The starting design is a 67-residue minibinder modelled against a SnoaL-like domain-containing protein from an unclassified Microbacterium.

Target sequence: MGAEERILQELASSWVSLAAEYAENAAGVTAYYIYGSSEHGASTANAYFEQDGVVVFPGALVGADRSLVRSMMSTLVSDMKDAGAAFVAAGLAAPTEYRLEYRVEGGKLDLQLEFEQLYGPGLRDRSPIVGIEYWLGDRAPKLIRGS

Starting binder sequence: MSEEERERVVDVGGFRLRIRARVSEEEFREIVKRWIAAFFLPLIARRRLTPEERRRVLRLLGLIPEE

This is the structural model for those sequences.
């Protein structure tokens, strides 16, 4: 198994395991949507859950301990950054975006990788923190900007 | 030099890999091959693919002959 094969396997396994651990006591969860962005030295990552047919923020997942959201997100980011550095060390360009969908029934994965700059002037003008919206469109949970 | 955005989707056994990059055709073929291997070979090692699906991955990687 080459280095890039191990690196990607380790990242995908860690991300799915983190989401599964966070969701372990939540009923009705059919998918994890794990989003990561790493551009311009800035990184963000999060997991979202399809519960009873609706994609929700991790803090809105019924049955989960929302006090664990920040630690889950921090670990997702750390794993992505470590994998990115390891890809570069192995002679690969590191992806700028990861979109990982995990189907709980059957354990199937859908992974999309991007290598271009996606955010900034003339490109996506919203923050990568809401990057799930570019991926899932109307299905994405939306941040409410109360201010 | 401005390159066209290129995309490849590979779906084997219900596992799907999508790669998008703005690179030359030669660079893109290399990226796709390396990432197909990175994504699917661990699935073969973990016996998550049928023998027919495994052969399809190996053919995509050029590790066994085309039929």
């Amino acid at each position: 198994m080459g280095a890039e094969e191990r690196i990607l396997q380790e990242l995908a396994s860690s991300w799915v395991s983190l989401a599964a651990e966070y969701a372990e006591n939540a009923a009705g969860v059919t998918a994890y949507y794990i989003y990561g962005s790493s551009e311009h030295g800035a990184s963000t990552a999060n997991a979202y859950f399809e519960q009873d047919g609706v994609v929700v923020f991790p803090g809105a997942l019924v049955g989960a301990d929302r006090s664990l959201v920040r630690s889950m997100m921090s670990t997702l980011v750390s794993d992505m950054k470590d994998a990115g550095a390891a890809f570069v060390a192995a002679g690969l360009a590191a992806p700028t975006e990861y979109r990982l969908e995990y189907r709980v029934e059957g354990g199937k994965l859908d992974l999309q990788l991007e290598f271009e700059q996606l955010y900034g002037p003339g490109l996506r003008d919203r923050s990568p923190i809401v990057g799930i919206e570019y991926w899932l469109g109307d299905r994405a949970p939306k941040l409410i900007r109360g201010s | 030099m401005s390159e066209e955005e290129r995309e490849r989707v590979v779906d084997v056994g219900g596992f799907r890999l999508r790669i998008r990059a703005r690179v030359s055709e030669e660079e893109f073929r290399e990226i796709v091959k390396r990432w197909i291997a990175a994504f699917f070979l661990p699935l073969i090692a973990r016996r998550r693919l049928t023998p027919e699906e495994r052969r399809r991955v190996l053919r995509l990687l050029g590790l066994i002959p085309e039929e």

The binder's second strand pairs with a target strand, with Arg16, Arg18 and Arg20 making backbone hydrogen bonds to target Leu109, Leu111 and Leu113. Beside it, the binder's first helix lays Trp35, Ala38 and Phe39 against a largely hydrophobic surface that includes target Leu8. All structures and binding effects here are computed rather than measured.

Each trial mutates the reference, meaning the best design so far, and is compared with it.

## Trial 1: A21R

What would you expect if A21R were applied to the binder's strand?

Prediction: Expect much weaker binding. Binder Ala21 rests against target Phe115, whereas the arginine variant has no reliable pose. A long, charged side chain may fit poorly beside that ring.

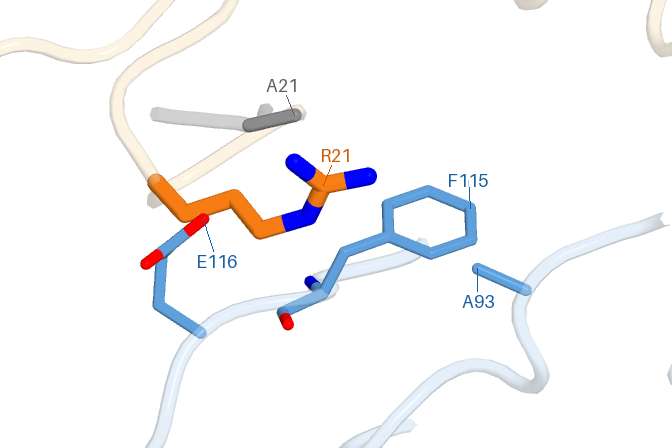
A21R overlaid on the reference pose near target Ala93, Phe115 and Glu116, with the old side chain gray, the new one orange and target residues blue. In every panel, a dashed line is a polar contact in that particular model; the discussion ignores those that don't recur across predictions.

## Trial 2: F15E

Assume F15E were introduced. Is binding predicted to drop?

Prediction: Yes, it is predicted to drop. Binder Phe15 lies against target Lys108 and Leu109. Glutamate keeps the Lys108 contact but trades packing on Leu109 for a hydrogen bond to its backbone, while binder Trp35 loses target Leu92. The new bond apparently cannot repay the lost hydrophobic contact.

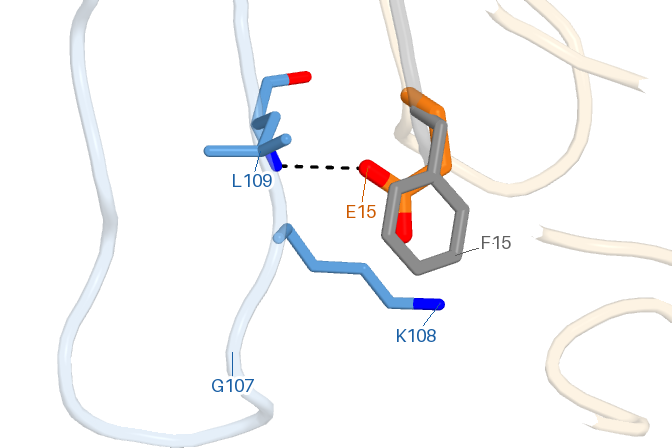
F15E with target Gly107, Lys108 and Leu109.

## Trial 3: I19H

Does I19H compromise binding?

Prediction: Yes, predicted binding is severely compromised. Binder Ile19 only grazes target Leu113 and Phe115, yet histidine leaves the complex without a dependable model. Such light contacts hardly explain this, though isoleucine may support the binder's own strand and core.

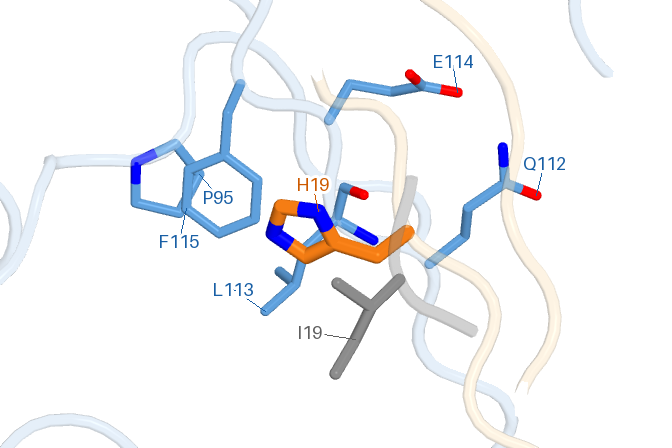
I19H overlaid on the reference pose near target Leu113 and Phe115.

## Trial 4: R46Q

What is your verdict on R46Q: a help, a hindrance, or neither?

Prediction: A help to modelled binding. Arg46, on the binder's helix, leans on target Gln9, while the shorter, neutral glutamine only brushes it. The contacts do not account for the gain. R46Q is carried into the reference.

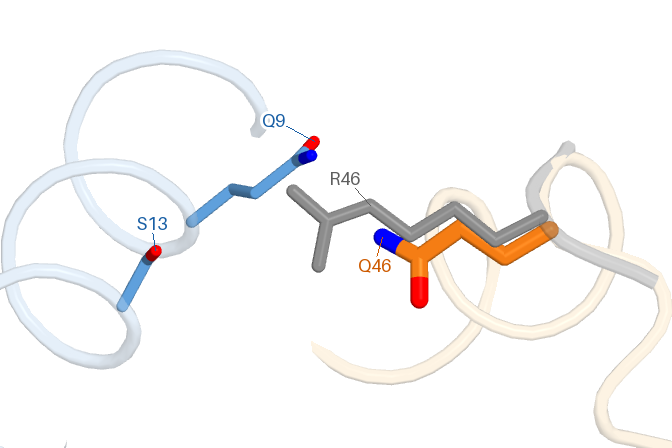
R46Q with target Gln9 and Ser13.

## Trial 5: A38S

What should happen to binding with A38S?

Prediction: Expect far weaker binding. Binder Ala38 nestles against target Glu4, Glu5 and Leu8, and with serine no convincing pose emerges. In this reference, the added hydroxyl may lack room or a hydrogen-bond partner. The mutation is set aside.

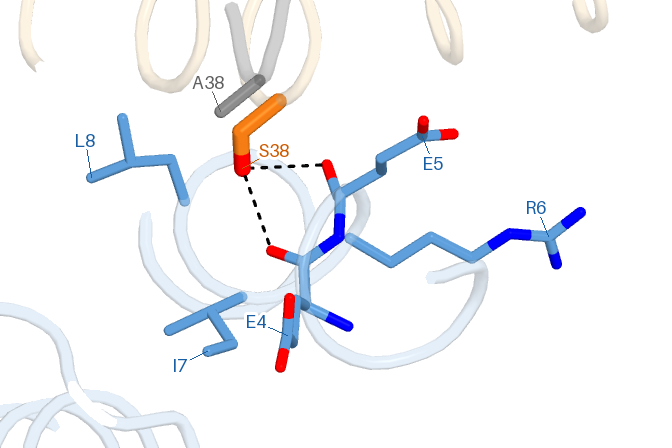
A38S with target Glu4, Glu5 and Leu8.

## Trial 6: F15I

Suppose the binder carries F15I. Is binding predicted to fall?

Prediction: Yes, it is predicted to fall sharply. Binder Phe15 covers target Lys108 and Leu109, but the isoleucine variant cannot be placed with confidence. While the ring makes these contacts, a smaller, branched side chain seems a poor substitute, even a hydrophobic one.

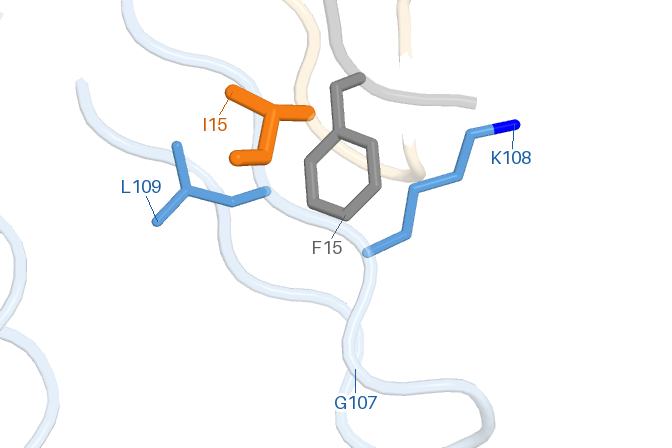
F15I with target Gly107, Lys108 and Leu109.

## Trial 7: R20W

Tell me if R20W compromises binding.

Prediction: Yes, modelled binding suffers badly. Binder Arg20 makes backbone hydrogen bonds with target Leu113 and Phe115 and a salt bridge with Glu114, although it also lies near the like-charged Arg99. Tryptophan yields no trustworthy pose. Losing the charge pair and adding a bulky ring may both contribute.

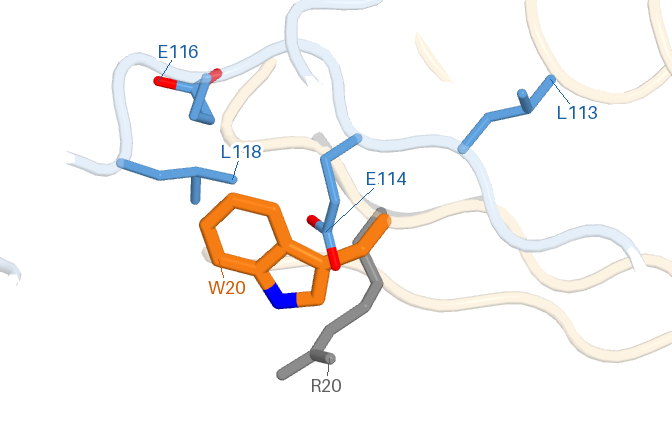
R20W with target Leu113, Glu114 and Glu116.

## Trial 8: R16F

Is R16F a help, a hindrance, or neither?

Prediction: A major hindrance to predicted binding. Binder Arg16 pairs through its backbone with target Leu109 and Leu111 and lies against Asp110. With phenylalanine, the docking becomes uncertain. A nonpolar ring is probably a poor neighbor for the acidic aspartate.

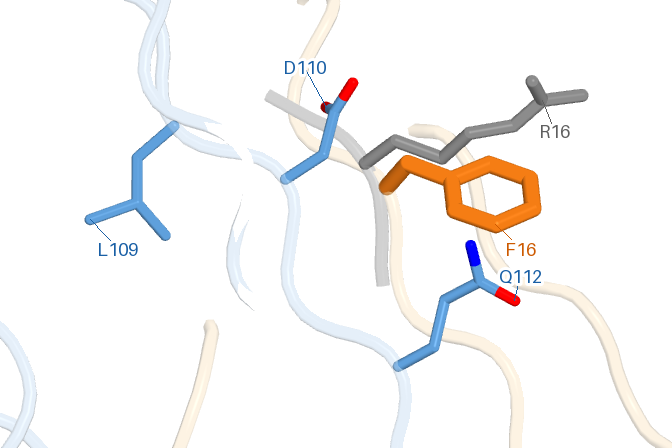
R16F with target Leu109, Asp110 and Gln112.

## Trial 9: A37E

What would you expect from A37E in the binder's helix?

Prediction: Expect much weaker binding. Binder Ala37 makes only glancing contact with target Glu5, and the glutamate variant finds no clear pose. Bringing one negative charge toward another is a plausible cause.

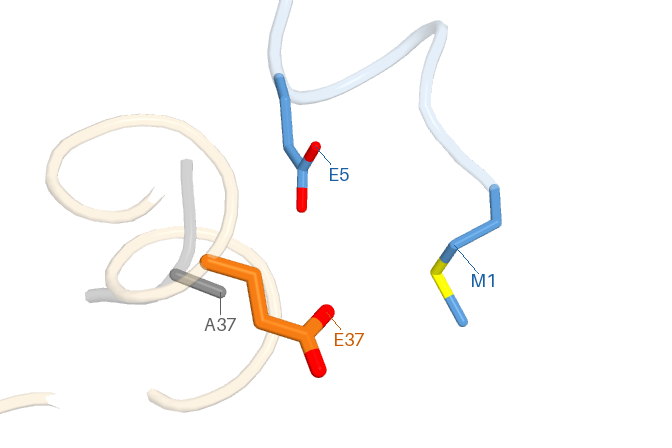
A37E with target Met1 and Glu5.

## Trial 10: W35Y

Assume W35Y were introduced. Is binding predicted to drop?

Prediction: No, it is predicted to rise. Binder Trp35 sits among target Leu8, Phe87, Pro95, Leu113 and Phe115. Tyrosine gives up Leu8, keeps the others, adds Leu92 and hydrogen-bonds to the backbone of Ala93. It seems to suit a hydrophobic pocket with a polar backbone group at its rim.

The binder's strand contacts shift too. Gly14 pairs with target Leu109, Arg16 forms a salt bridge with Asp110, and Leu17 reaches Leu113. Meanwhile, binder Gly13 loses its hydrogen bond to Lys108, and Phe15 stops packing against Lys108 and Leu109. W35Y joins R46Q in the reference.

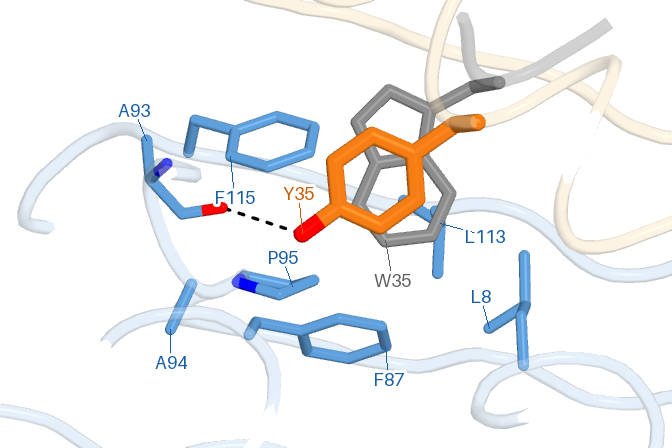
W35Y with target Leu8, Phe87, Ala93, Pro95, Leu113 and Phe115.

## Trial 11: A38S

With the reference now carrying R46Q/W35Y, does A38S compromise binding?

Prediction: It doesn't; it strengthens predicted binding. Here binder Ala38 rests only on target Glu5. Serine contacts both Glu4 and Glu5, hydrogen-bonds to the backbones of Glu4, Ile7 and Leu8, and bonds through its own backbone to that of Gln9.

W35Y is the only difference from trial 5, so the smaller ring may let the hydroxyl settle against the start of the target helix, where backbone groups often lack partners. A38S is carried forward.

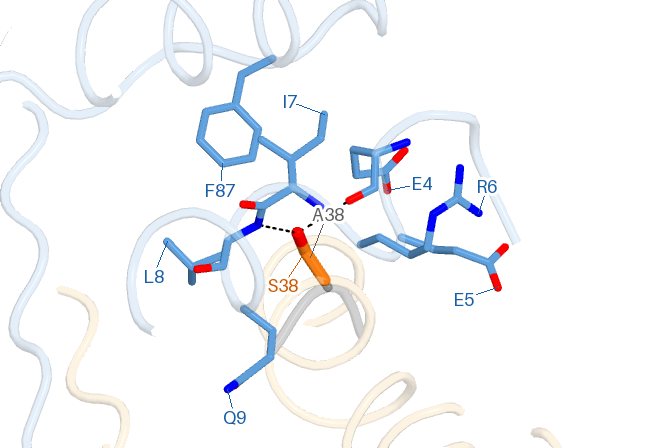
A38S with target Glu4, Glu5, Ile7, Leu8 and Gln9.

## Trial 12: F39G

How would you judge F39G: a help, a hindrance, or neither?

Prediction: A large hindrance to modelled binding. Binder Phe39 spans target Leu8, Gln9, Leu109 and Leu111, bridging helix and strand. Glycine gives no credible pose, probably because it empties that space and makes the binder's helix more flexible.

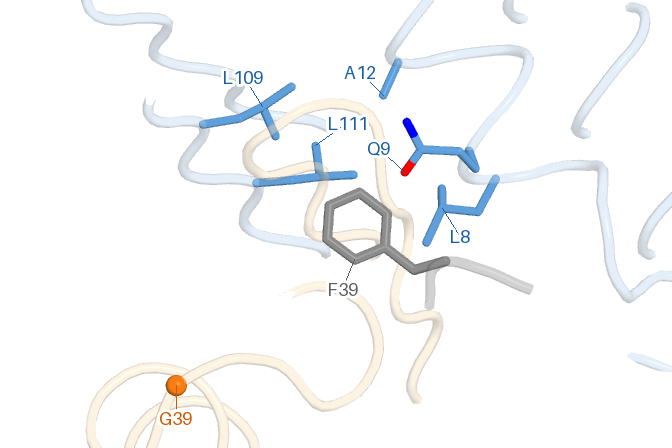
F39G overlaid on the reference pose near target Leu8, Gln9, Leu109 and Leu111.

## Trial 13: F15I

What would you expect if F15I were applied to the current reference?

Prediction: Expect roughly unchanged binding. Binder Phe15 now only skims target Leu109. Isoleucine packs against that leucine, and binder Phe39 picks up target Ala12. The contrast with trial 6 suggests that the ring matters less once its packing has already faded. The reference keeps Phe15.

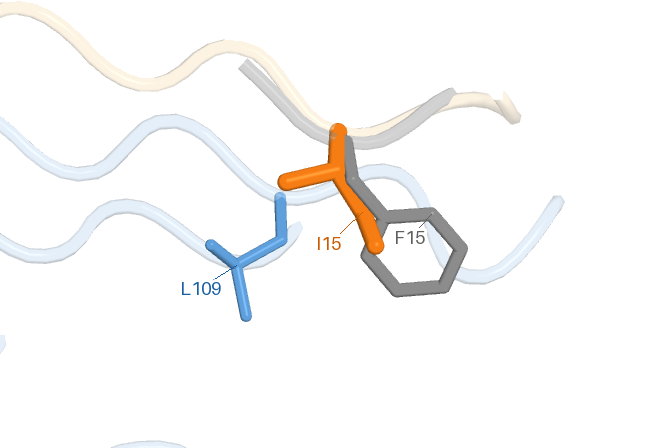
F15I with target Leu109.

## Trial 14: L43D

Suppose L43D is made. Is binding predicted to weaken?

Prediction: Yes, it is predicted to weaken greatly. Leu43, on the binder's helix, lies against target Gln9, and the aspartate variant has no well-defined pose. A short, charged side chain likely sacrifices that packing and may also unsettle the helix.

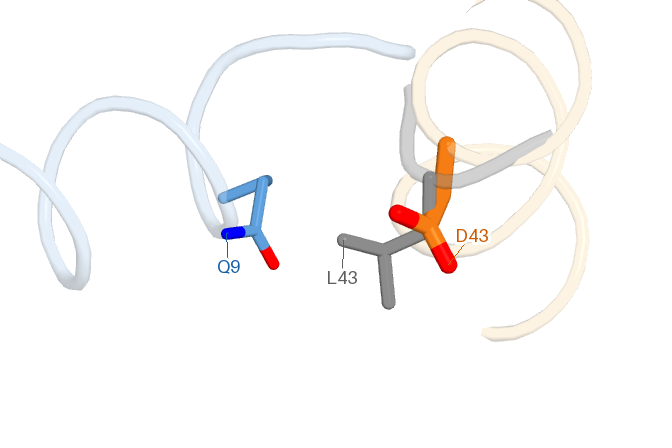
L43D overlaid on the reference pose near target Gln9.

## Trial 15: R16Y

Tell me whether R16Y compromises binding.

Prediction: Yes, computed binding is heavily compromised. Besides its strand pairing, binder Arg16 now packs and forms a salt bridge with target Asp110. Tyrosine, like phenylalanine earlier, produces no reliable complex. Both results suggest that a flexible, positive side chain suits this spot better than a ring, with or without a hydroxyl.

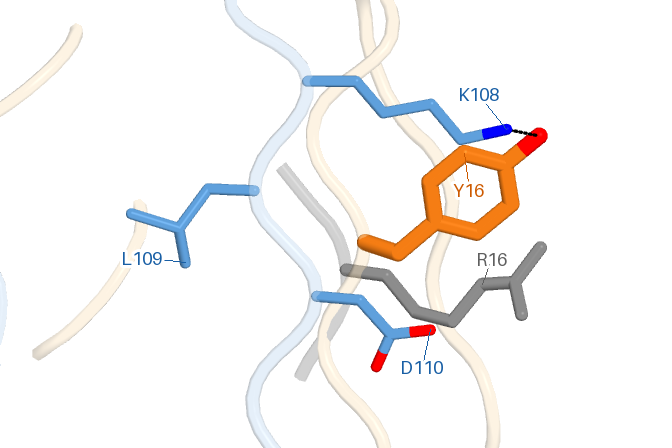
R16Y with target Lys108, Leu109 and Asp110.

## Trial 16: I31L

Would you call I31L a help, a hindrance, or neither?

Prediction: Neither, really, as modelled binding stays about level. Isoleucine and leucine at this binder helix position both meet target Phe115, so either hydrophobic shape seems adequate. Binder Arg34 gains a hydrogen bond to the backbone of target Gly91, without evident benefit. Ile31 stays.

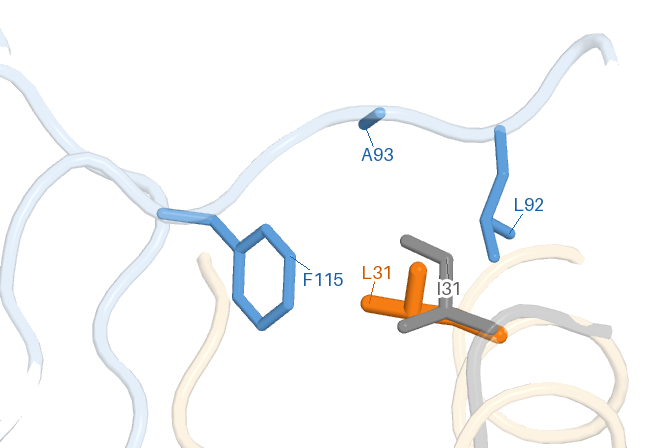
I31L with target Leu92, Ala93 and Phe115.

## Trial 17: E67D

What would you expect from E67D at the binder's C-terminus?

Prediction: Expect about the same binding. Neither glutamate nor aspartate makes a lasting contact with the target, and the charge is preserved, so the interface probably feels little difference. The reference is unchanged.

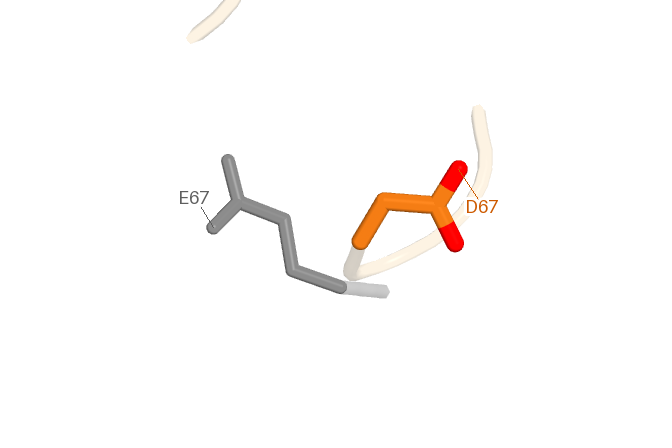
E67D, with no target residue near enough to draw.

## Trial 18: L17V

Assume L17V were introduced. Is binding predicted to drop?

Prediction: Yes, it is predicted to drop. From the binder's strand, Leu17 reaches target Leu8, Leu111 and Leu113, while valine retains only a faint contact with Leu111. Valine generally suits strands, but it appears too short to reach across this leucine cluster. Leu17 is retained.

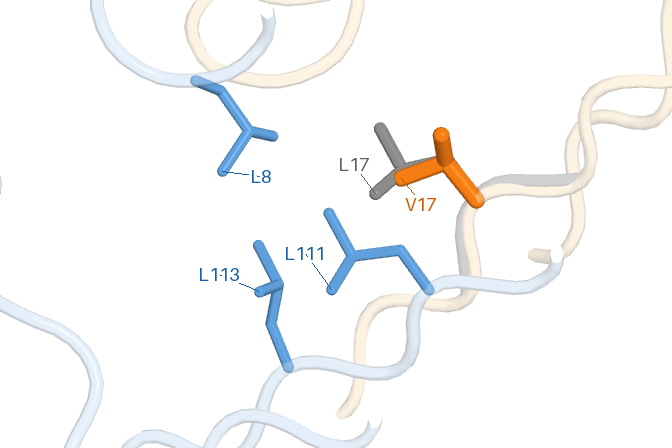
L17V with target Leu8, Leu111 and Leu113.

## The final design

The best design carries W35Y/A38S/R46Q. It is predicted to bind far better than the start, with a confidently modelled interface.

Final binder sequence: MSEEERERVVDVGGFRLRIRARVSEEEFREIVKRYIASFFLPLIAQRRLTPEERRRVLRLLGLIPEE

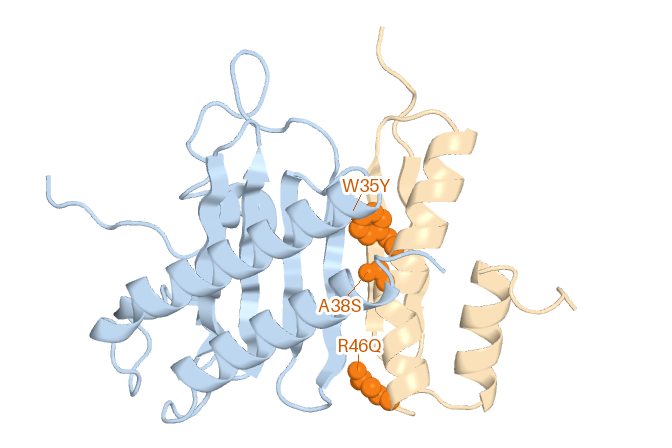
The whole final complex, with the target pale blue, the binder pale orange and side chains that differ from the start as orange spheres.

## What this target wants

The predictions favor a binder strand that pairs with the target from Leu109 to Phe115, using the backbones of Gly14, Arg16, Arg18 and Arg20. Arginines at binder positions 16 and 20 complement target Asp110 and Glu114, and aromatic replacements fare poorly at both. Between them, the binder does best with leucine's reach at 17 and isoleucine over histidine at 19, while alanine is preferred to arginine at 21.

On the binder's helix, the models favor Tyr35 in the pocket around target Phe87, Pro95 and Phe115, where it also bonds to the backbone of Ala93. Ser38 supplies hydrogen bonds to the target helix, but is favored only alongside Tyr35. Phe39 and Leu43 provide hydrophobic packing, position 31 accepts isoleucine or leucine, and glutamine is preferred to arginine at 46 for unclear reasons.

The predictions argue against glycine at binder position 39 and against acidic side chains at 15, 37 and 43. They also favor judging each mutation in its current setting, since both A38S and F15I behave differently once the surrounding interface changes.